Student: A patch of leucines and alanines, ringed by arginines, glutamines and acidic side chains, asks a binder to cover a greasy surface while accommodating the charges around it. That is the problem posed by this site on a GP-PDE domain-containing protein from Oceanospirillaceae.

The target sequence is: MTDTPLADRLVAHRGYAARYPENTLLAVREALNAGAQFVEVDIQLSADHVVVVFHDDDTQRLCGQDGAVQALQRADLAALSCHYPSRFGENYRGETLATLAGLRLLMQQFPDVVFFIELKRGSIELFGRRAFLQAAASGLAAVRDQVVLISYDRPILQQAAELGWRIGAVQDHWPEADDQVLQQLKPEFLFLDVKALPAGPLAWQGVRLAVFEVADADQAQALMYRGVELVETFEIGEMRYALTCRQEALDAQ

The starting minibinder, 86 residues long, is: MEEIYKMEFEVTKGMTKEERKEFWKRRHEEDMKFLEAEAKRLEEKIERDAKENPDPEAFKEAKRKLKEDFEKVAKELREEMLLEAR

Tutor: Every structure and outcome here is computed, with no experimental confirmation. Each candidate makes one or more swaps in the binder and is compared with the parent sequence, meaning the best design so far.

Student: Is binding predicted to survive Ile46 to Glu intact?

Tutor: No, it is predicted to weaken sharply. Ile46, in the binder's second helix, only grazes the target's Arg29. Glutamate looks like a natural partner for arginine, yet this candidate has no reliable bound arrangement. So slight a contact hardly explains the loss; perhaps the isoleucine supports the binder's own fold.

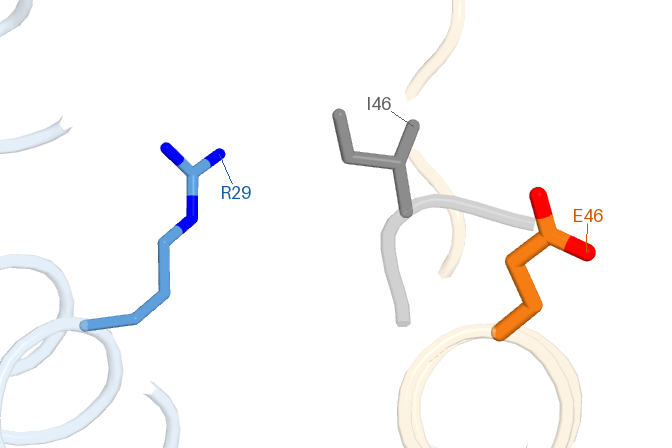
Ile46 to Glu is overlaid on the parent's pose near target Arg29, with the old side chain gray, the new one orange and the target blue. The close-ups each come from a single predicted structure, whose polar contacts are dashed; a bond that most other predictions lack is treated as absent in the text.

Student: Suppose Asp31 to Tyr is introduced. What happens to binding?

Tutor: It is expected to weaken greatly. Asp31, also in the second helix, forms a salt bridge with the target's Arg74. With tyrosine, the binder's placement becomes uncertain. Losing the negative charge, adding a bulky ring, or both could be responsible.

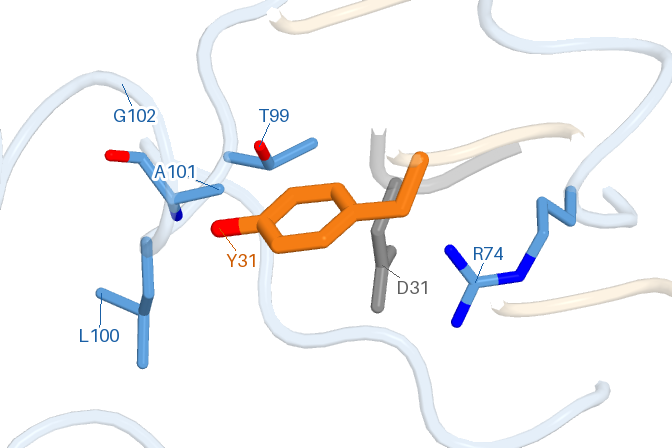
Asp31 to Tyr is overlaid on the parent's pose beside target Arg74, Thr99 and Ala101.

Student: Give a verdict on Phe70 to Trp with Leu77 to Glu: tighter, looser or the same?

Tutor: Far looser, by prediction. In the binder's third helix, Phe70 brushes target Leu105 and Leu77 rests on target Ala101. The candidate yields no dependable complex. A larger ring might crowd the interface, and a carboxylate is costly to bury against alanine, but the two effects cannot be separated.

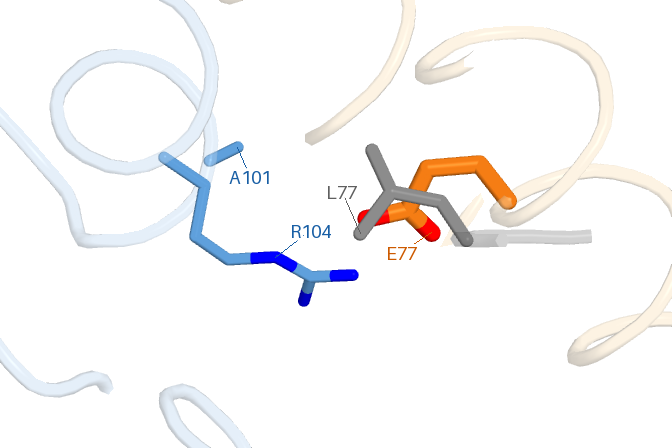
Leu77 to Glu is overlaid on the parent's pose near target Ala101 and Arg104.

Student: Does modelled binding survive Asp31 to Leu together with Glu38 to Ala?

Tutor: No, it falls steeply in the model, leaving no trustworthy placement. Binder Asp31 gives up the charge that pairs with target Arg74. Glu38, further along the same helix, gives up a side chain that lies against target Leu25 and hydrogen-bonds to the target backbone at Thr99 and Gly102. Neither swap can be blamed alone.

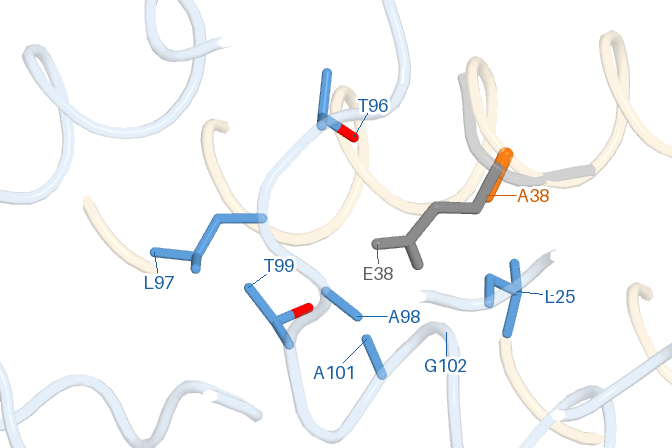
Glu38 to Ala is overlaid on the parent's pose among target Leu25, Thr99 and Gly102.

Student: Suppose the only swap is Glu38 to Ile. What happens?

Tutor: Predicted binding becomes much weaker, and the complex is too uncertain to read. Isoleucine cannot make glutamate's hydrogen bonds to the target backbone, though that need not be the cause. It also branches right beside its own backbone, a shape that may fit this helical position poorly.

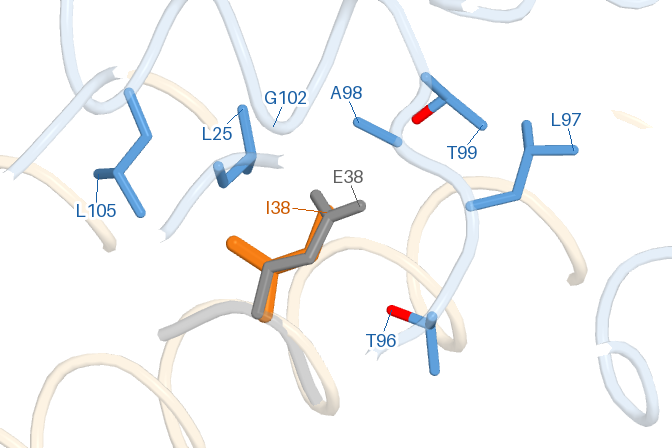
Glu38 to Ile is shown with target Leu25, Thr99, Gly102 and Leu105.

Student: What is the verdict on Val73 to Tyr?

Tutor: Much looser in the prediction. Val73, in the binder's third helix, sits against target Leu105, and with tyrosine no convincing complex emerges. The likely reading is that this space suits a small nonpolar group and cannot hold a large ring. The starting design remains the parent sequence.

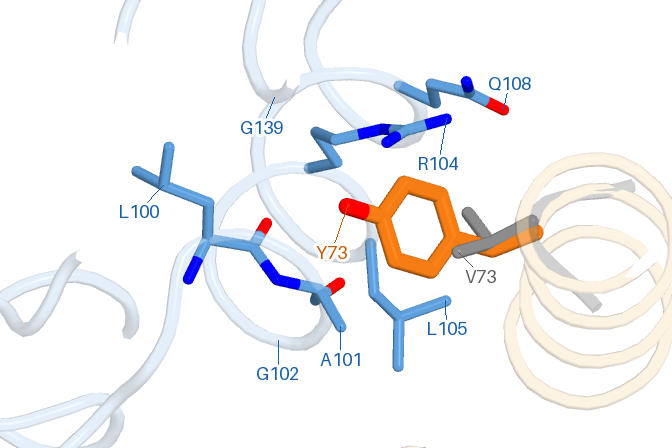
Val73 to Tyr is overlaid on the parent's pose near target Ala101, Arg104, Leu105 and Gln108.

Student: Is binding expected to survive Glu84 to Lys?

Tutor: Yes, and it is predicted to improve, so Lys84 joins the parent sequence. Both side chains, near the end of the third helix, merely skim target Ser138, so the contacts do not explain the gain. Reversing the charge might improve longer-range electrostatics.

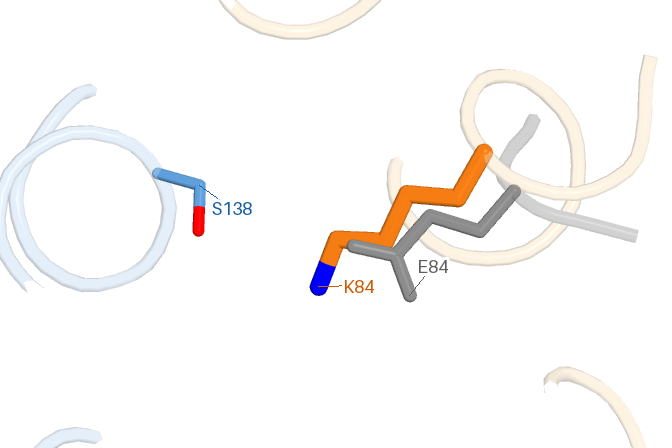
Glu84 to Lys is shown beside target Ser138.

Student: Suppose Glu80 to Phe goes in. How does binding respond?

Tutor: It is expected to weaken drastically. Glu80, in the binder's third helix, makes a salt bridge with target Arg104. Phenylalanine cannot replace that pairing, and the candidate has no credible docked position. This suggests that the arginine is better met by an acid here than by a greasy ring.

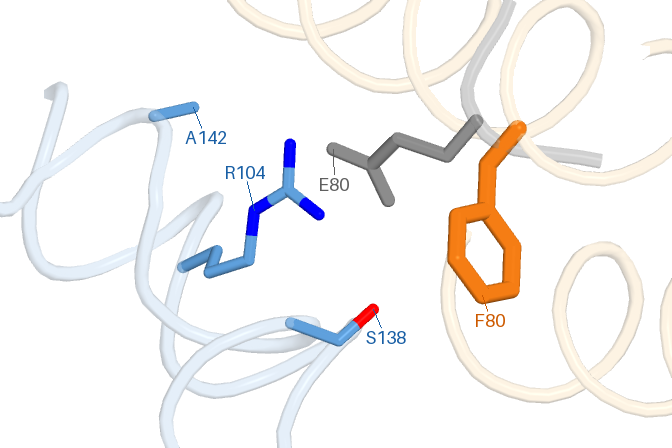
Glu80 to Phe is shown with target Arg104, Ser138 and Ala142.

Student: Tighter, looser or the same for Met1 to Leu?

Tutor: Tighter, as computed, and Leu1 is carried forward. At the binder's tip, methionine lightly touches target Ala141 and Arg144, while leucine keeps no consistent contact. Elsewhere, binder Glu10 settles against target Arg130 and binder Arg27 gains a salt bridge with target Asp48, although binder Phe34 leaves target Arg74. Any benefit therefore seems indirect.

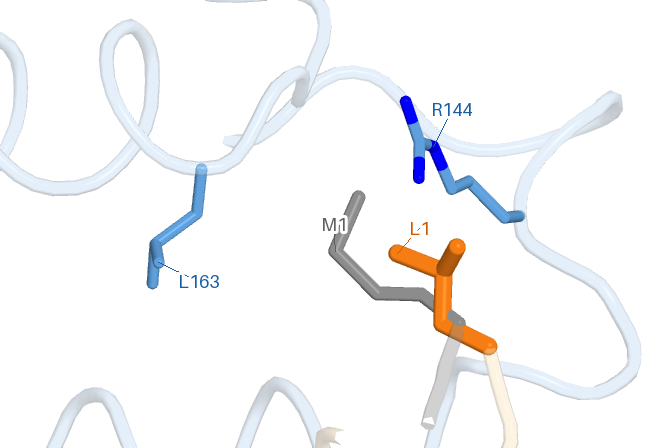
Met1 to Leu is shown with target Arg144 and Leu163.

Student: Does predicted binding hold up under Val11 to Ser plus Asp31 to Trp?

Tutor: No, the prediction is far weaker, with no settled binding mode. Val11, in a binder loop, leans on target His49, and serine offers less nonpolar surface. Tryptophan removes the acid facing target Arg74. Either could matter, though the outcome echoes the earlier replacements of Asp31.

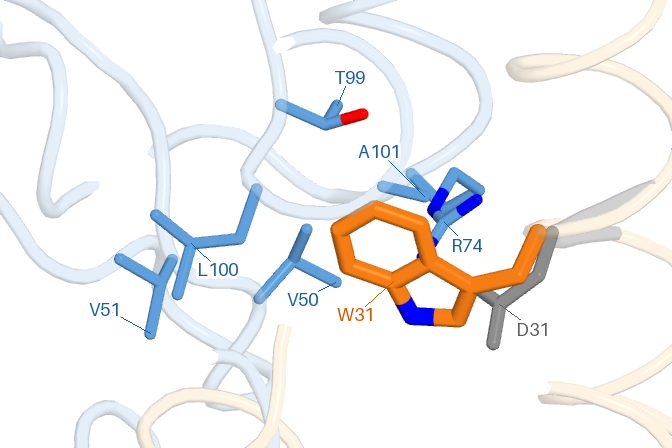
Asp31 to Trp is overlaid on the parent's pose among target Val50, Arg74 and Thr99.

Student: Suppose Phe34 to Tyr and Glu76 to Lys are made together. What happens?

Tutor: Binding is predicted to weaken. Binder Phe34 covers target Leu77, Ala78 and Thr99, whereas tyrosine meets target Arg74 and Thr99. Binder Glu76 forms a salt bridge with target Arg104, whereas lysine lies against target Ala142. Binder Glu38 also loses its hydrogen bond to the backbone of target Thr99. The broken charge pair is a plausible cause, but it is not isolated.

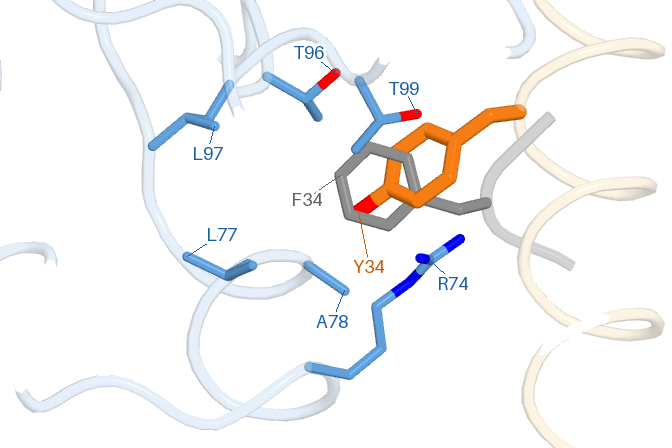
Phe34 to Tyr is shown with target Arg74, Leu77, Ala78 and Thr99.

Student: Give a verdict on Glu38 to Tyr.

Tutor: About the same predicted binding, so the parent sequence stands. Glutamate's hydrogen bonds to target Thr99 and Gly102 disappear, while the ring spreads across target Leu25, Leu105 and Leu106. Nonpolar contact appears to compensate for the polar bonds.

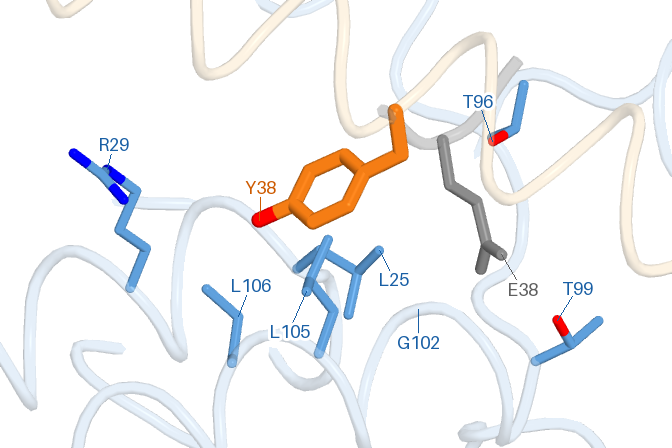
Glu38 to Tyr is shown among target Leu25, Thr99, Leu105 and Leu106.

Student: Does binding survive Glu38 to Leu in the model?

Tutor: Yes, it is predicted to stay essentially intact, though the swap is not kept. Leucine nestles against target Leu25, Gly102 and Leu105 without those hydrogen bonds. Its isomer isoleucine fares far worse, albeit in an earlier parent sequence, which points to shape more than lost charge.

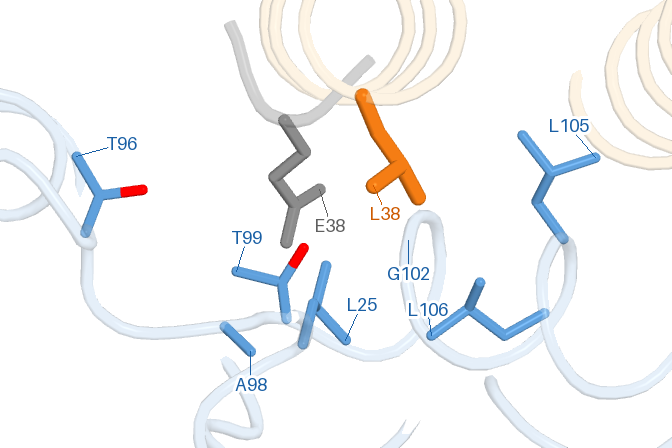
Glu38 to Leu is shown with target Leu25, Gly102 and Leu105.

Student: And supposing the swap is Glu38 to Asp?

Tutor: Little change is expected, and Glu38 stays. The shorter acid touches target Leu25 and Gly102 but makes none of glutamate's hydrogen bonds. Those bonds look dispensable, however persuasive they appear in a structure.

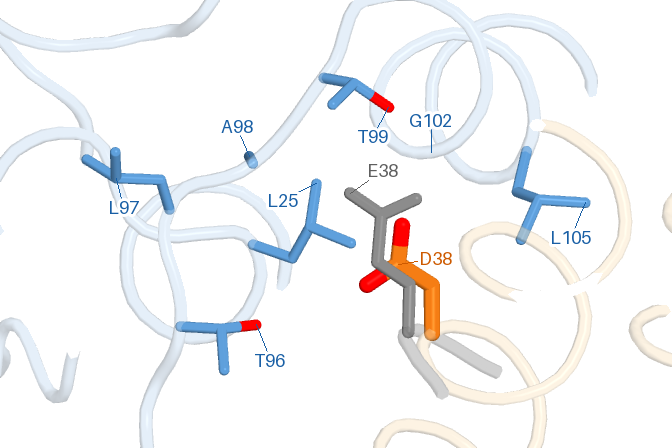
Glu38 to Asp is shown with target Leu25, Thr99 and Gly102.

Student: What is the verdict on Phe9 to Ala with Arg27 to Met?

Tutor: Far looser, the prediction says. Phe9, in the binder's loop, lies across target Gln134 and Ser138, while alanine scarcely reaches Gln134. Arg27, in the second helix, holds target Asp48 through a salt bridge and a hydrogen bond to its backbone, while methionine only grazes target Arg74. Two separate footholds shrink at once, so their shares of the loss are unknown.

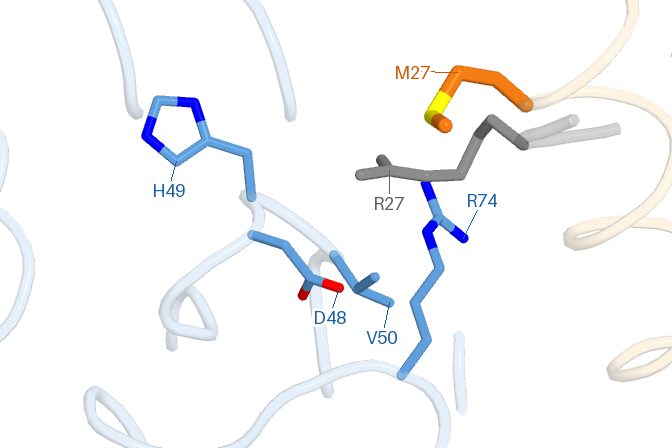
Arg27 to Met is shown with target Asp48, His49, Val50 and Arg74.

Student: Is binding predicted to survive Leu1 to Tyr with Asp69 to Ala?

Tutor: Yes, and computed binding improves, so both enter the parent sequence. Tyr1 makes faint contact with target Ala141 and Arg144, where leucine has no steady partner. In the third helix, Asp69 hydrogen-bonds to target Gln109, whereas alanine fits against both Gln109 and target Leu105. Removing a charge beside that leucine may help, but neither swap earns the credit alone. Distant contacts shift too: binder Arg27 gains target Val50 and loses its salt bridge with target Asp48.

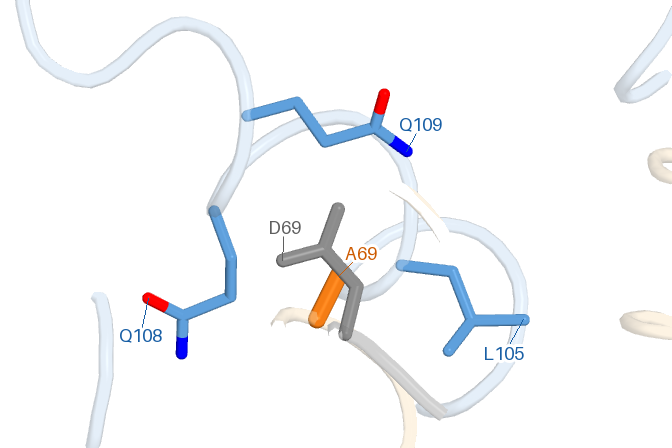
Asp69 to Ala is shown with target Leu105, Gln108 and Gln109.

Student: Suppose Phe34 to Ala is introduced. What happens to binding?

Tutor: Little change is predicted, and Phe34 is retained. Its ring rests on target Arg74, Ala75 and Ala78, while alanine hardly reaches target Arg74 and Thr99. Meanwhile, binder Arg27 regains its salt bridge with target Asp48, and binder Glu30 meets target Arg74. These adjustments may compensate, or the ring may contribute less than its size suggests.

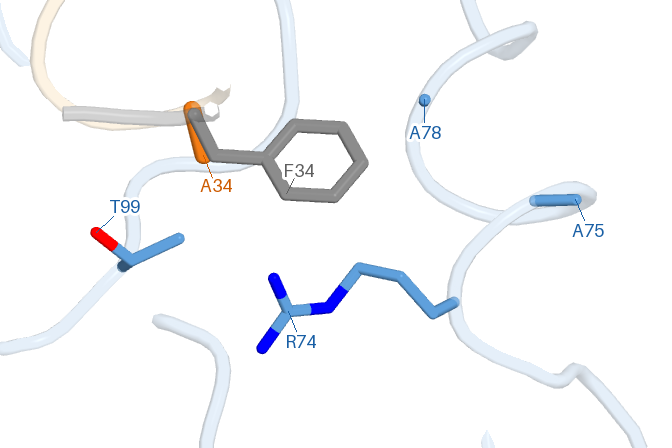
Phe34 to Ala is shown with target Arg74, Ala75, Ala78 and Thr99.

Student: Which design comes out best overall?

Tutor: The one carrying Met1 to Tyr, Asp69 to Ala and Glu84 to Lys relative to the start. Its predicted binding is far better than the starting design's, and its interface is modelled with confidence.

Its sequence is: YEEIYKMEFEVTKGMTKEERKEFWKRRHEEDMKFLEAEAKRLEEKIERDAKENPDPEAFKEAKRKLKEAFEKVAKELREEMLLKAR

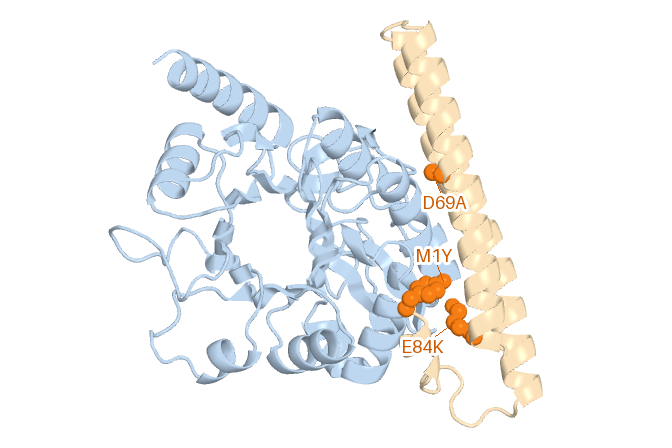
The whole final complex shows the target in pale blue and the binder in pale orange, with side chains that differ from the start as orange spheres.

Student: So what does this target want from a binder?

Tutor: The predictions favor a snug nonpolar center bordered by matched charges. Binder Leu35, Leu42, Ala69, Phe70, Val73 and Leu77 cover the patch formed by target Leu25, Ala101, Leu105 and Leu106. Around it, they favor acids at binder position 31, facing target Arg74, and at 80 and probably 76, facing target Arg104. Binder Phe9 and Arg27 seem worth keeping, though the evidence concerns the pair. Lys84 is favored, as is Tyr1 together with Ala69.

Binder position 34 tolerates alanine, and position 38 accepts glutamate, aspartate, leucine or tyrosine. The predictions argue against isoleucine at 38, a large ring at 73, glutamate in place of Ile46, and aromatic side chains in place of the acids that meet the target's arginines.